The binder, an antibody Fv, covered a largely acidic patch of strands and loops on a cupin from Halobacteria. All structures and outcomes here were computed, with binding judged from predicted complexes rather than measured.

Target sequence: MTLDAGEAVAAHDHPEREIVLYLIEGAIELTLDDEEYDLTAGDIVRFDGRREVSPRAIEPSVALILLAERSSD

Starting design: VH: EVQLVESGGGLVKPGGSLRLSCAASGFTFSSTGMNWVRQAPGKGLEWVGRISSKSKGGPTDYAAPVKGRFTISRDDSKNTLYLQMNSLKSEDTAVYYCTTNRYDEAISELYIYWGQGTLVTVSS VL: QSVLTQPPSVSGAPGQRVTISCTGSSSNIGGGNLVYWYQQLPGTAPKLIIYGEDYRPSGVPDRFSASKSGPSASLAITGLQAEDEADYYCQSRDDSLTEDRVFGTGTKVTVL

A model of the two together, with the target as the first chain:
């Protein structure tokens, strides 16, 4: 995922998945539901795919996104 | 336990001003975005606006009917959300709720918290 | 501007199934945005009963279910009970607005 400065992804979810976001380059404001996180290069976040996620790039950013099948145990 | 408690509602004349407060507890307020939602008597729910937790003053967004008249602010040192309402109109008469969504990763549960609401009546 | 359209009222006898439609557009439900459903009992704040693909909060009976197809969503209540008599609202984000949320027009469920 590549975002230009000020570019945001509209809020969305990934049902039945576990999400790992690795910020390779840049800075992102990540909103999960109404909880807000500041990410900088090198940060890794893991969250439940049921959450409504909306990343917004503060500067040109490159992120790796992994969608893993969620265990129900 | 998360609690949201609105206050400051009352009777006001058209063209007047009123400031609502929402006292928050039981969560990290300073990292949480907040919303105002209103409901006119006997009518449906209407989103009023939102304030982000980030950057000085937090980015704000407003519904078209209130844009330019209402201002959302927050004081993170007091865990308090505010709604300043100016140039009030009869159509602003409603119960005003503060609300926020939080997720508990340990039990995979979404919680949508609402206060009890505070009534604003705009009447001559 | 965007609004989610719901029938003003639906009714059913105890034990029956009722459905509540929620019709939006490509800028909200049709854009892949989550749909939230609220129950509001008289004199109280709304309560989340289901969101997304049948995600029910703890304590909400499994007789509540939801689905989404294109720009439309539906809430179903099976085994209708007297305590289900309430107002019901859908809600989604709207991509044509920055971070605006749009609510449905509301549906009164009456238990006969």
């Amino acid at each position: 995922m590549t975002l230009d400065a000020g570019e945001a992804v509209a809020a969305h979810d990934h049902p039945e998945r576990e999400i790992v976001l690795y910020l390779i380059e840049g800075a992102i404001e990540l909103t999960l539901d109404d909880e807000e996180y500041d990410l900088t290069a090198g940060d890794i976040v893991r969250f439940d795919g049921r959450r409504e996620v909306s990343p917004r790039a503060i500067e040109p950013s490159v992120a790796l996104i992994l969608l893993a099948e969620r265990s129900s145990d | 336990e998360v609690q949201l408690v609105e206050s400051g509602g009352g009777l006001v004349k058209p063209g007047g001003s009123l400031r609502l407060s929402c006292a928050a507890s039981g969560f990290t307020f300073s990292s949480t975005g907040m919303n105002w939602v209103r409901q006119a008597p006997g009518k449906g729910l209407e989103w009023v606006g939102r304030i982000s937790s980030k950057s000085k003053g937090g980015p704000t967004d407003y519904a078209a009917p209130v844009k330019g008249r209402f201002t959302i602010s927050r004081d993170d040192s007091k865990n308090t959300l505010y709604l300043q309402m100016n140039s009030l109109k009869s159509e602003d008469t409603a119960v005003y709720y503060c609300t926020t969504n939080r997720y508990d990763e340990a039990i995979s549960e979404l919680y949508i918290y609402w206060g009890q609401g505070t009534l604003v009546t705009v009447s001559s | 501007q965007s609004v989610l359209t719901q029938p003003p009222s639906v009714s059913g006898a105890p034990g029956q199934r009722v459905t509540i439609s929620c019709t939006g557009s490509s800028s909200n439900i049709g854009g892949g945005n989550l749909v939230y459903w609220y129950q509001q009992l008289p004199g109280t704040a709304p309560k989340l009963i289901i969101y997304g693909e049948d995600y029910r909060p703890s304590g909400v009976p499994d007789r509540f279910s939801a689905s989404k197809s294109g720009p439309s969503a539906s809430l179903a209540i099976t085994g209708l009970q007297a305590e289900d008599e309430a107002d019901y609202y859908c809600q989604s984000r709207d991509d044509s607005l920055t971070e605006d949320r749009v609510f449905g027009t509301g549906t009164k469920v009456t238990v006969l």

Residues are numbered sequentially along each chain, not by an antibody scheme. At the start, VH lay along the target's D33 to D38 and reached across to D48, R50 and R51. VL met the target's A11, D13, P15, R50 and E52. Each trial mutated the baseline, meaning the best design so far.

## Trial 1: VL R101->Q

VL R101, in CDR-L3, formed a salt bridge with target D34. With glutamine there, the design ranked about level with the baseline, which was retained. The glutamine made no steady contact. The bridge was apparently dispensable, perhaps because VH also held D34.

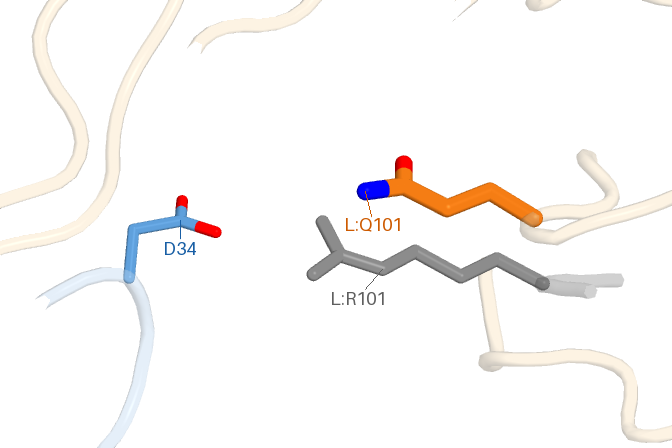
VL R101->Q beside target D34, with the old side chain gray, the new one orange and the target blue. Each close-up shows one of several predicted models, with close polar atoms joined by dashes; the discussion ignores those that don't recur across predictions.

## Trial 2: VH Y103->R

VH Y103, in CDR-H3, packed against target D48, R50 and R51, and hydrogen-bonded to D48 and, through backbone, to E35. The arginine variant scored far below the baseline and was dropped. No reliable pose emerged. The mutation probably traded useful ring packing for a positive charge beside two target arginines.

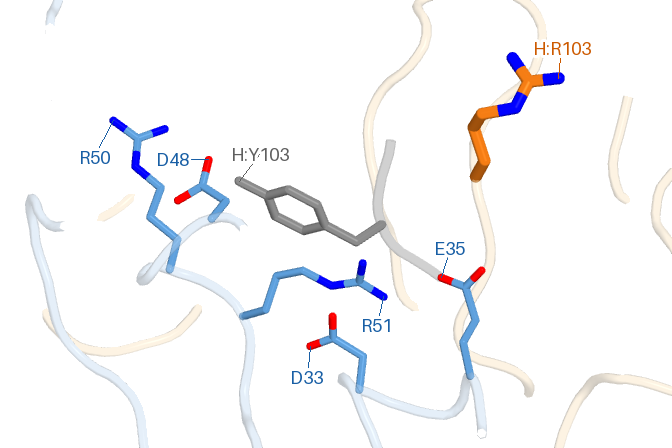
VH Y103->R overlaid on the baseline pose, with target D33, E35, D48, R50 and R51.

## Trial 3: VH E105->H

VH E105, also in CDR-H3, formed a salt bridge with target R51, packed against F47 and D48, and hydrogen-bonded to the D48 backbone. It also sat near the like charges of target E18 and D48. Histidine was predicted to weaken binding greatly and was rejected. The complex could not be modelled with confidence, suggesting that the glutamate's pairing outweighed the nearby repulsion.

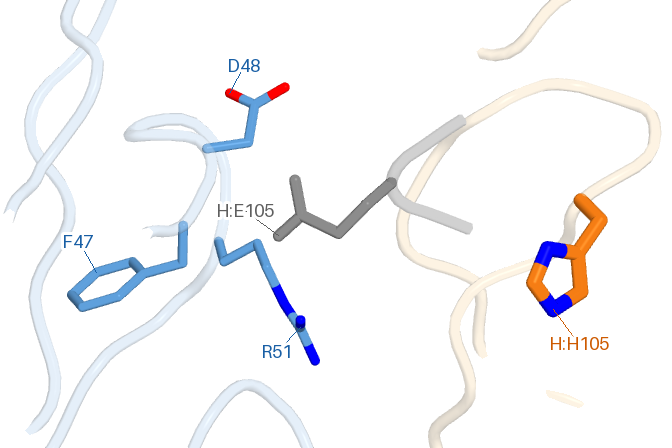
VH E105->H overlaid on the baseline pose, with target F47, D48 and R51.

## Trial 4: VH G33->Q

VH G33, in CDR-H1, shared a backbone-to-backbone hydrogen bond with target D34. Glutamine ranked far worse, so glycine stayed. The variant had no dependable placement on the target. Where two backbones approach this closely, there may be no room for a long side chain.

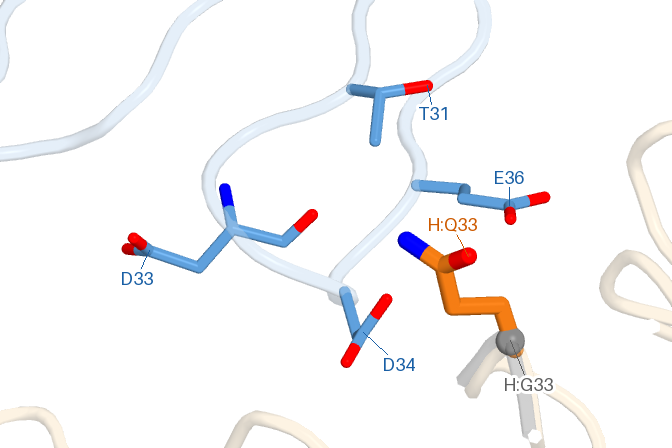
VH G33->Q overlaid on the baseline pose, with target T31, D33, D34 and E36.

## Trial 5: VL Y51->D

The framework residue VL Y51 only grazed target R50. Aspartate scored below the baseline and was not kept. It found no lasting partner, and the binder adopted a different pose. So slight an original contact does not explain the loss, though the ring may have supported neighboring loops.

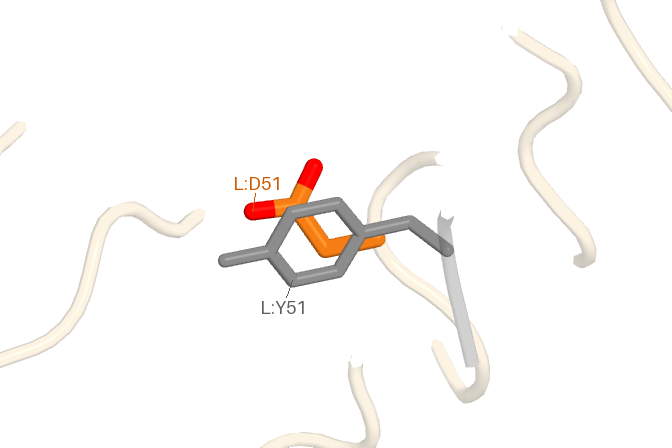
VL Y51->D with the baseline binder overlaid on the variant's pose, and no target residue near enough to draw.

## Trial 6: VH G33->R

This mutation returned to the glycine whose backbone bonded to that of target D34. The prediction was for much weaker binding, and the baseline stood. As with glutamine, the pose was uncertain. Even a charge complementary to the surrounding acids did not help, which pointed to limited space or a need for glycine's backbone flexibility.

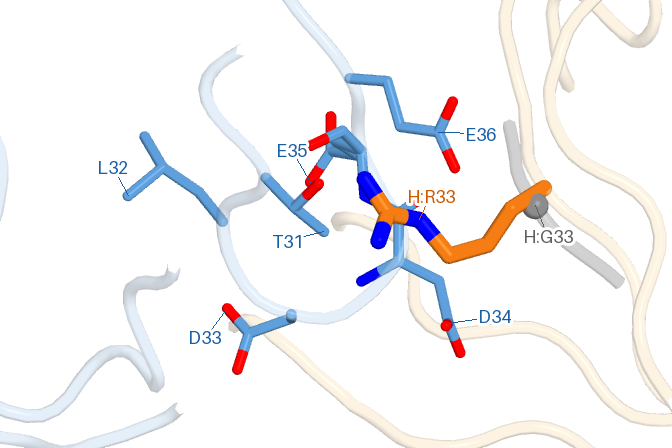
VH G33->R overlaid on the baseline pose, with target T31 through E36.

## Trial 7: VL Y55->V

VL Y55, in CDR-L2, rested against target R50. Valine left the ranking essentially unchanged and was not adopted. It still packed on R50, although VH L110 lost its contact with target D33. A smaller hydrophobic group seemed sufficient in this baseline.

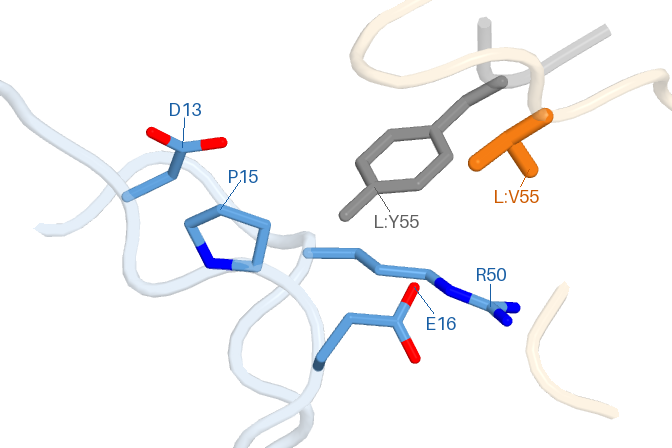
VL Y55->V with target D13, P15, E16 and R50.

## Trial 8: VH K56->R

VH K56, in CDR-H2, had no consistent contact with the target. Arginine scored above the baseline and was carried forward.

The new side chain formed a salt bridge with target D38, packed against E29 and E36, and hydrogen-bonded to T31 and the backbones of L30 and Y37. Elsewhere, VL L34 gained packing on target H12, while VH E105 lost its contacts with F47 and D48. Since lysine is also positive, the gain probably came from arginine's flat guanidinium group, which can donate hydrogen bonds in several directions at once.

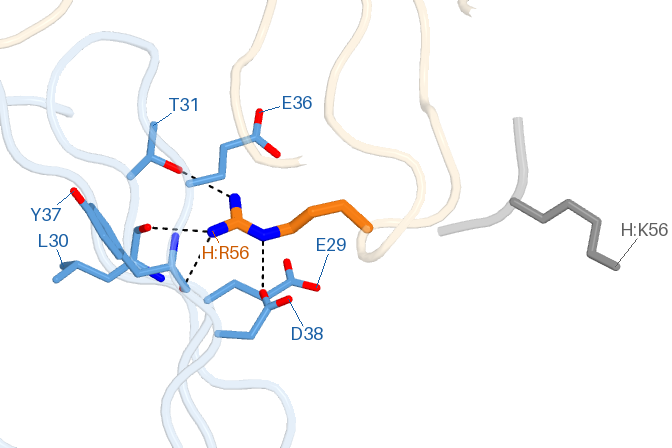
VH K56->R with the preceding binder overlaid on the variant's pose, showing target E29, L30, T31, E36, Y37 and D38.

## Trial 9: VH N101->D

VH N101, in CDR-H3, made hydrogen bonds involving backbone with target D34. The aspartate variant ranked far worse and was discarded. The pose shifted, leaving the new residue without a stable contact. Aspartate is nearly the same shape as asparagine, so repulsion from target D33 and D34 was the likely cause.

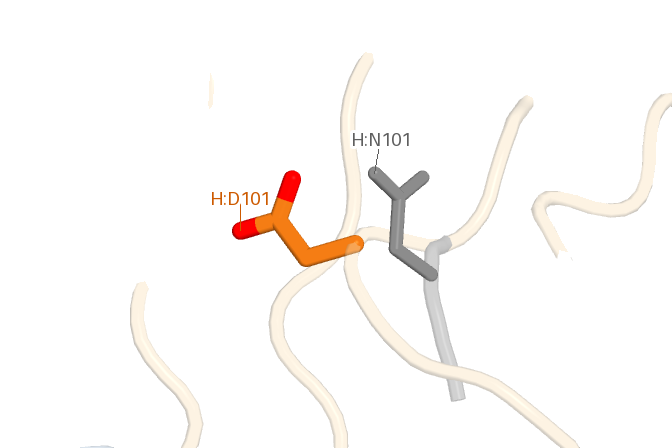
VH N101->D with the baseline binder overlaid on the variant's pose, and no target residue within drawing range.

## Trial 10: VL L34->F

VL L34, in CDR-L1, nestled against target H12, D13 and E52. Phenylalanine fell far below the baseline, and leucine remained. No convincing complex was predicted. Both residues are hydrophobic, so the larger, rigid ring probably did not fit the space.

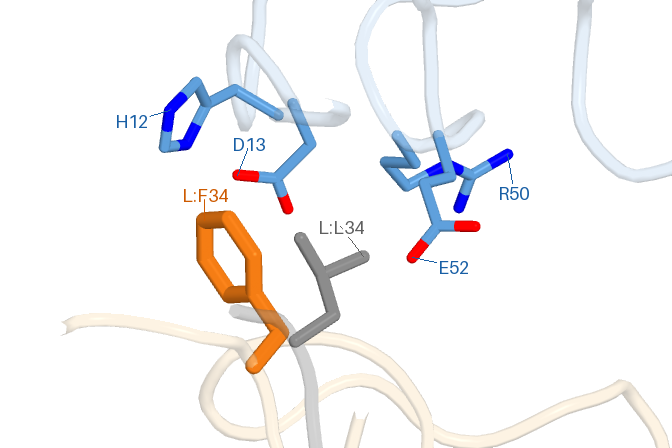
VL L34->F overlaid on the baseline pose, with target H12, D13, R50 and E52.

## Trial 11: VH N101->R

The baseline still had asparagine here, hydrogen-bonded to target D34. Arginine was predicted to strengthen binding, and this variant became the baseline.

VH R101 formed salt bridges with target D34 and E52, packed against D33 and D34, and made hydrogen bonds involving backbone with both. VH E105 also picked up a salt bridge with target R51, and VL Y55 a hydrogen bond to target D13. Together with the aspartate result, this suggested that the acidic cluster rewarded a positive charge and repelled a negative one.

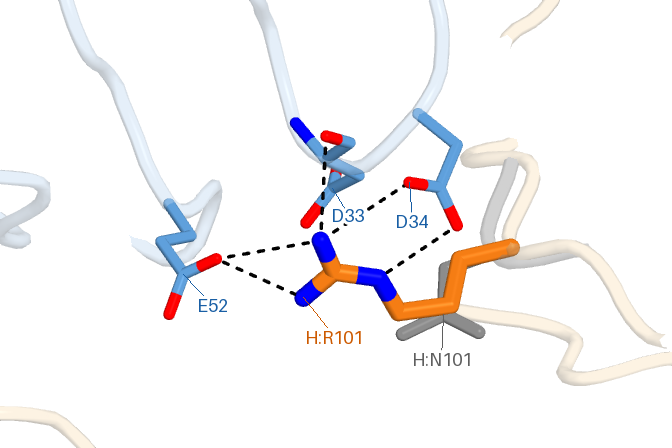
VH N101->R with target D33, D34 and E52.

## Trial 12: VH S55->H

VH S55, in CDR-H2, hydrogen-bonded to target D38. The histidine variant ranked worse and was set aside. The bond to D38 survived, but neighboring VH R56 lost a salt bridge with target E36. The bulkier ring may have disturbed that arginine while adding nothing of its own.

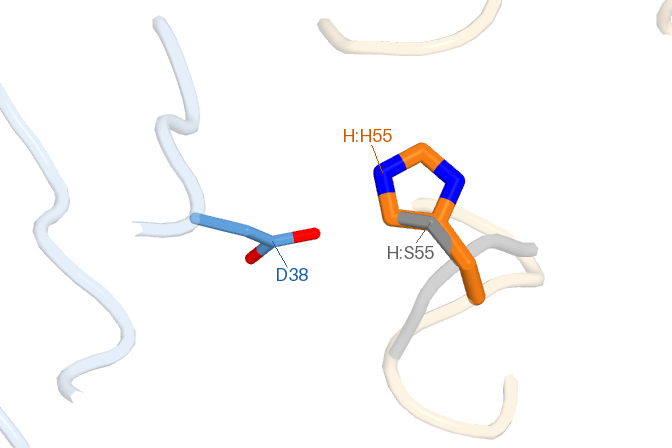
VH S55->H beside target D38.

## Trial 13: VL N33->Y

VL N33, in CDR-L1, just brushed target A11. With tyrosine, the design scored above the baseline and replaced it. The ring packed against target A10 and A11, and VL R93 gained packing on target E52. These exposed alanines offered a small nonpolar surface, which a broad ring could plausibly cover better than a short amide.

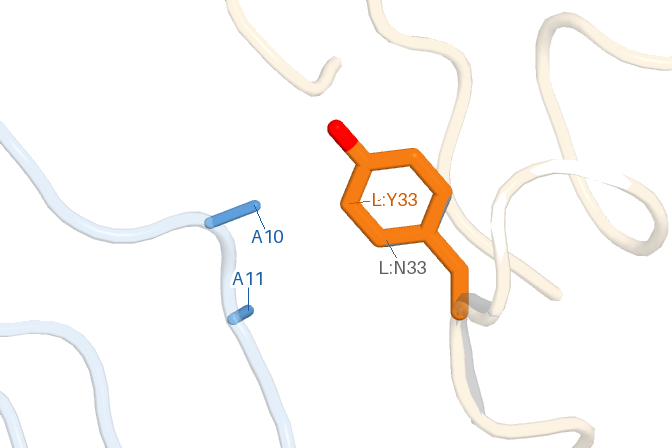
VL N33->Y with target A10 and A11.

## Trial 14: VL Y33->I

The newly installed VL Y33 lay against target A10 and A11. Isoleucine was predicted to weaken binding, so tyrosine was kept. Like the original asparagine, it scarcely reached A11. VH R50 gained a salt bridge with target D34, but VH Y103 lost packing on target R50, and VH E105 lost contacts with target F47 and the D48 backbone. Hydrophobicity alone seemed insufficient without the ring's reach.

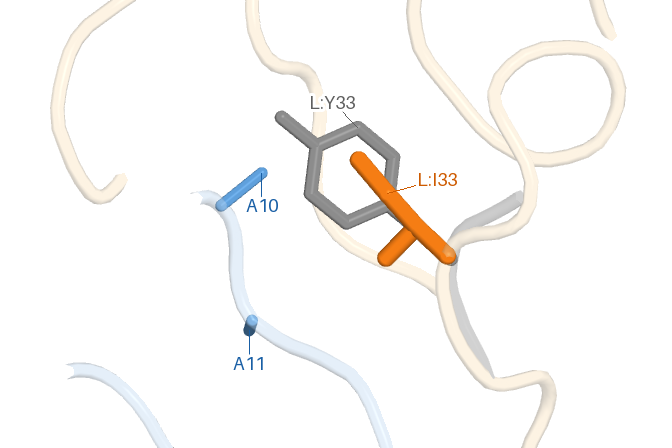
VL Y33->I with target A10 and A11.

## Trial 15: VH S53->D

VH S53, in CDR-H2, held target E36 with two hydrogen bonds, one involving backbone. Aspartate scored far below the baseline and was rejected. The backbone bond persisted, but the other gave way to two negative groups pressed together, the likely source of the penalty. VH R56 gained a salt bridge with target E29, while VL Y51 and Y55 lost hydrogen bonds to the target's R50 backbone and D13, respectively.

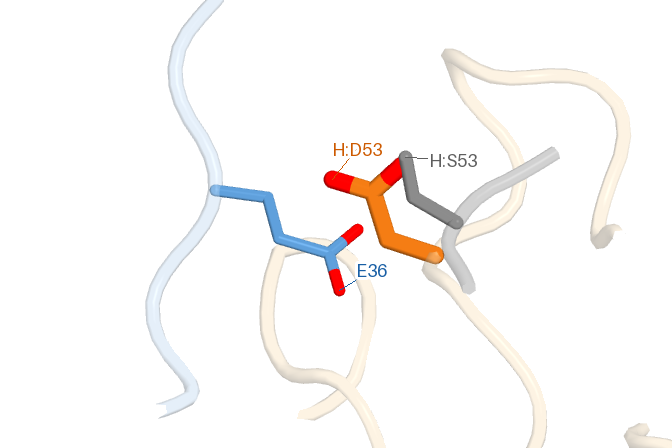
VH S53->D beside target E36.

## The resulting design

The best design came from trial 13 and carried VH K56->R/N101->R and VL N33->Y. It ranked far better than the start, and its interface was predicted with confidence.

Final design: VH: EVQLVESGGGLVKPGGSLRLSCAASGFTFSSTGMNWVRQAPGKGLEWVGRISSKSRGGPTDYAAPVKGRFTISRDDSKNTLYLQMNSLKSEDTAVYYCTTRRYDEAISELYIYWGQGTLVTVSS VL: QSVLTQPPSVSGAPGQRVTISCTGSSSNIGGGYLVYWYQQLPGTAPKLIIYGEDYRPSGVPDRFSASKSGPSASLAITGLQAEDEADYYCQSRDDSLTEDRVFGTGTKVTVL

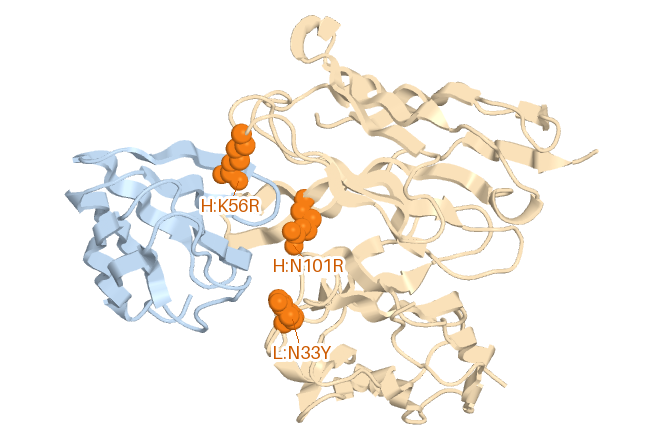
The whole final complex, with the target pale blue, the binder pale orange and the side chains that differ from the start as orange spheres.

## What the target wanted

The predictions favored arginine where it could reach several partners: VH R56 at target E36, D38 and the adjoining backbone, and VH R101 at target D33, D34 and E52. They disfavored aspartate at VH 53 and 101, both facing target acids. Positive charge was not favored everywhere, however. Near target D48, R50 and R51, the preferred residues were aromatic VH Y103 and acidic VH E105.

Size appeared to matter as much as charge. Along the target's D34 to D38, the models favored glycine at VH 33 and small, hydrogen-bonding serines at VH 53 and 55. At the target's A10 to D13 loop, they favored tyrosine at VL 33, but leucine over a ring at VL 34. Framework VL Y51 was better retained than made acidic, whereas VL R101 and Y55 each tolerated the one replacement tried on the starting design.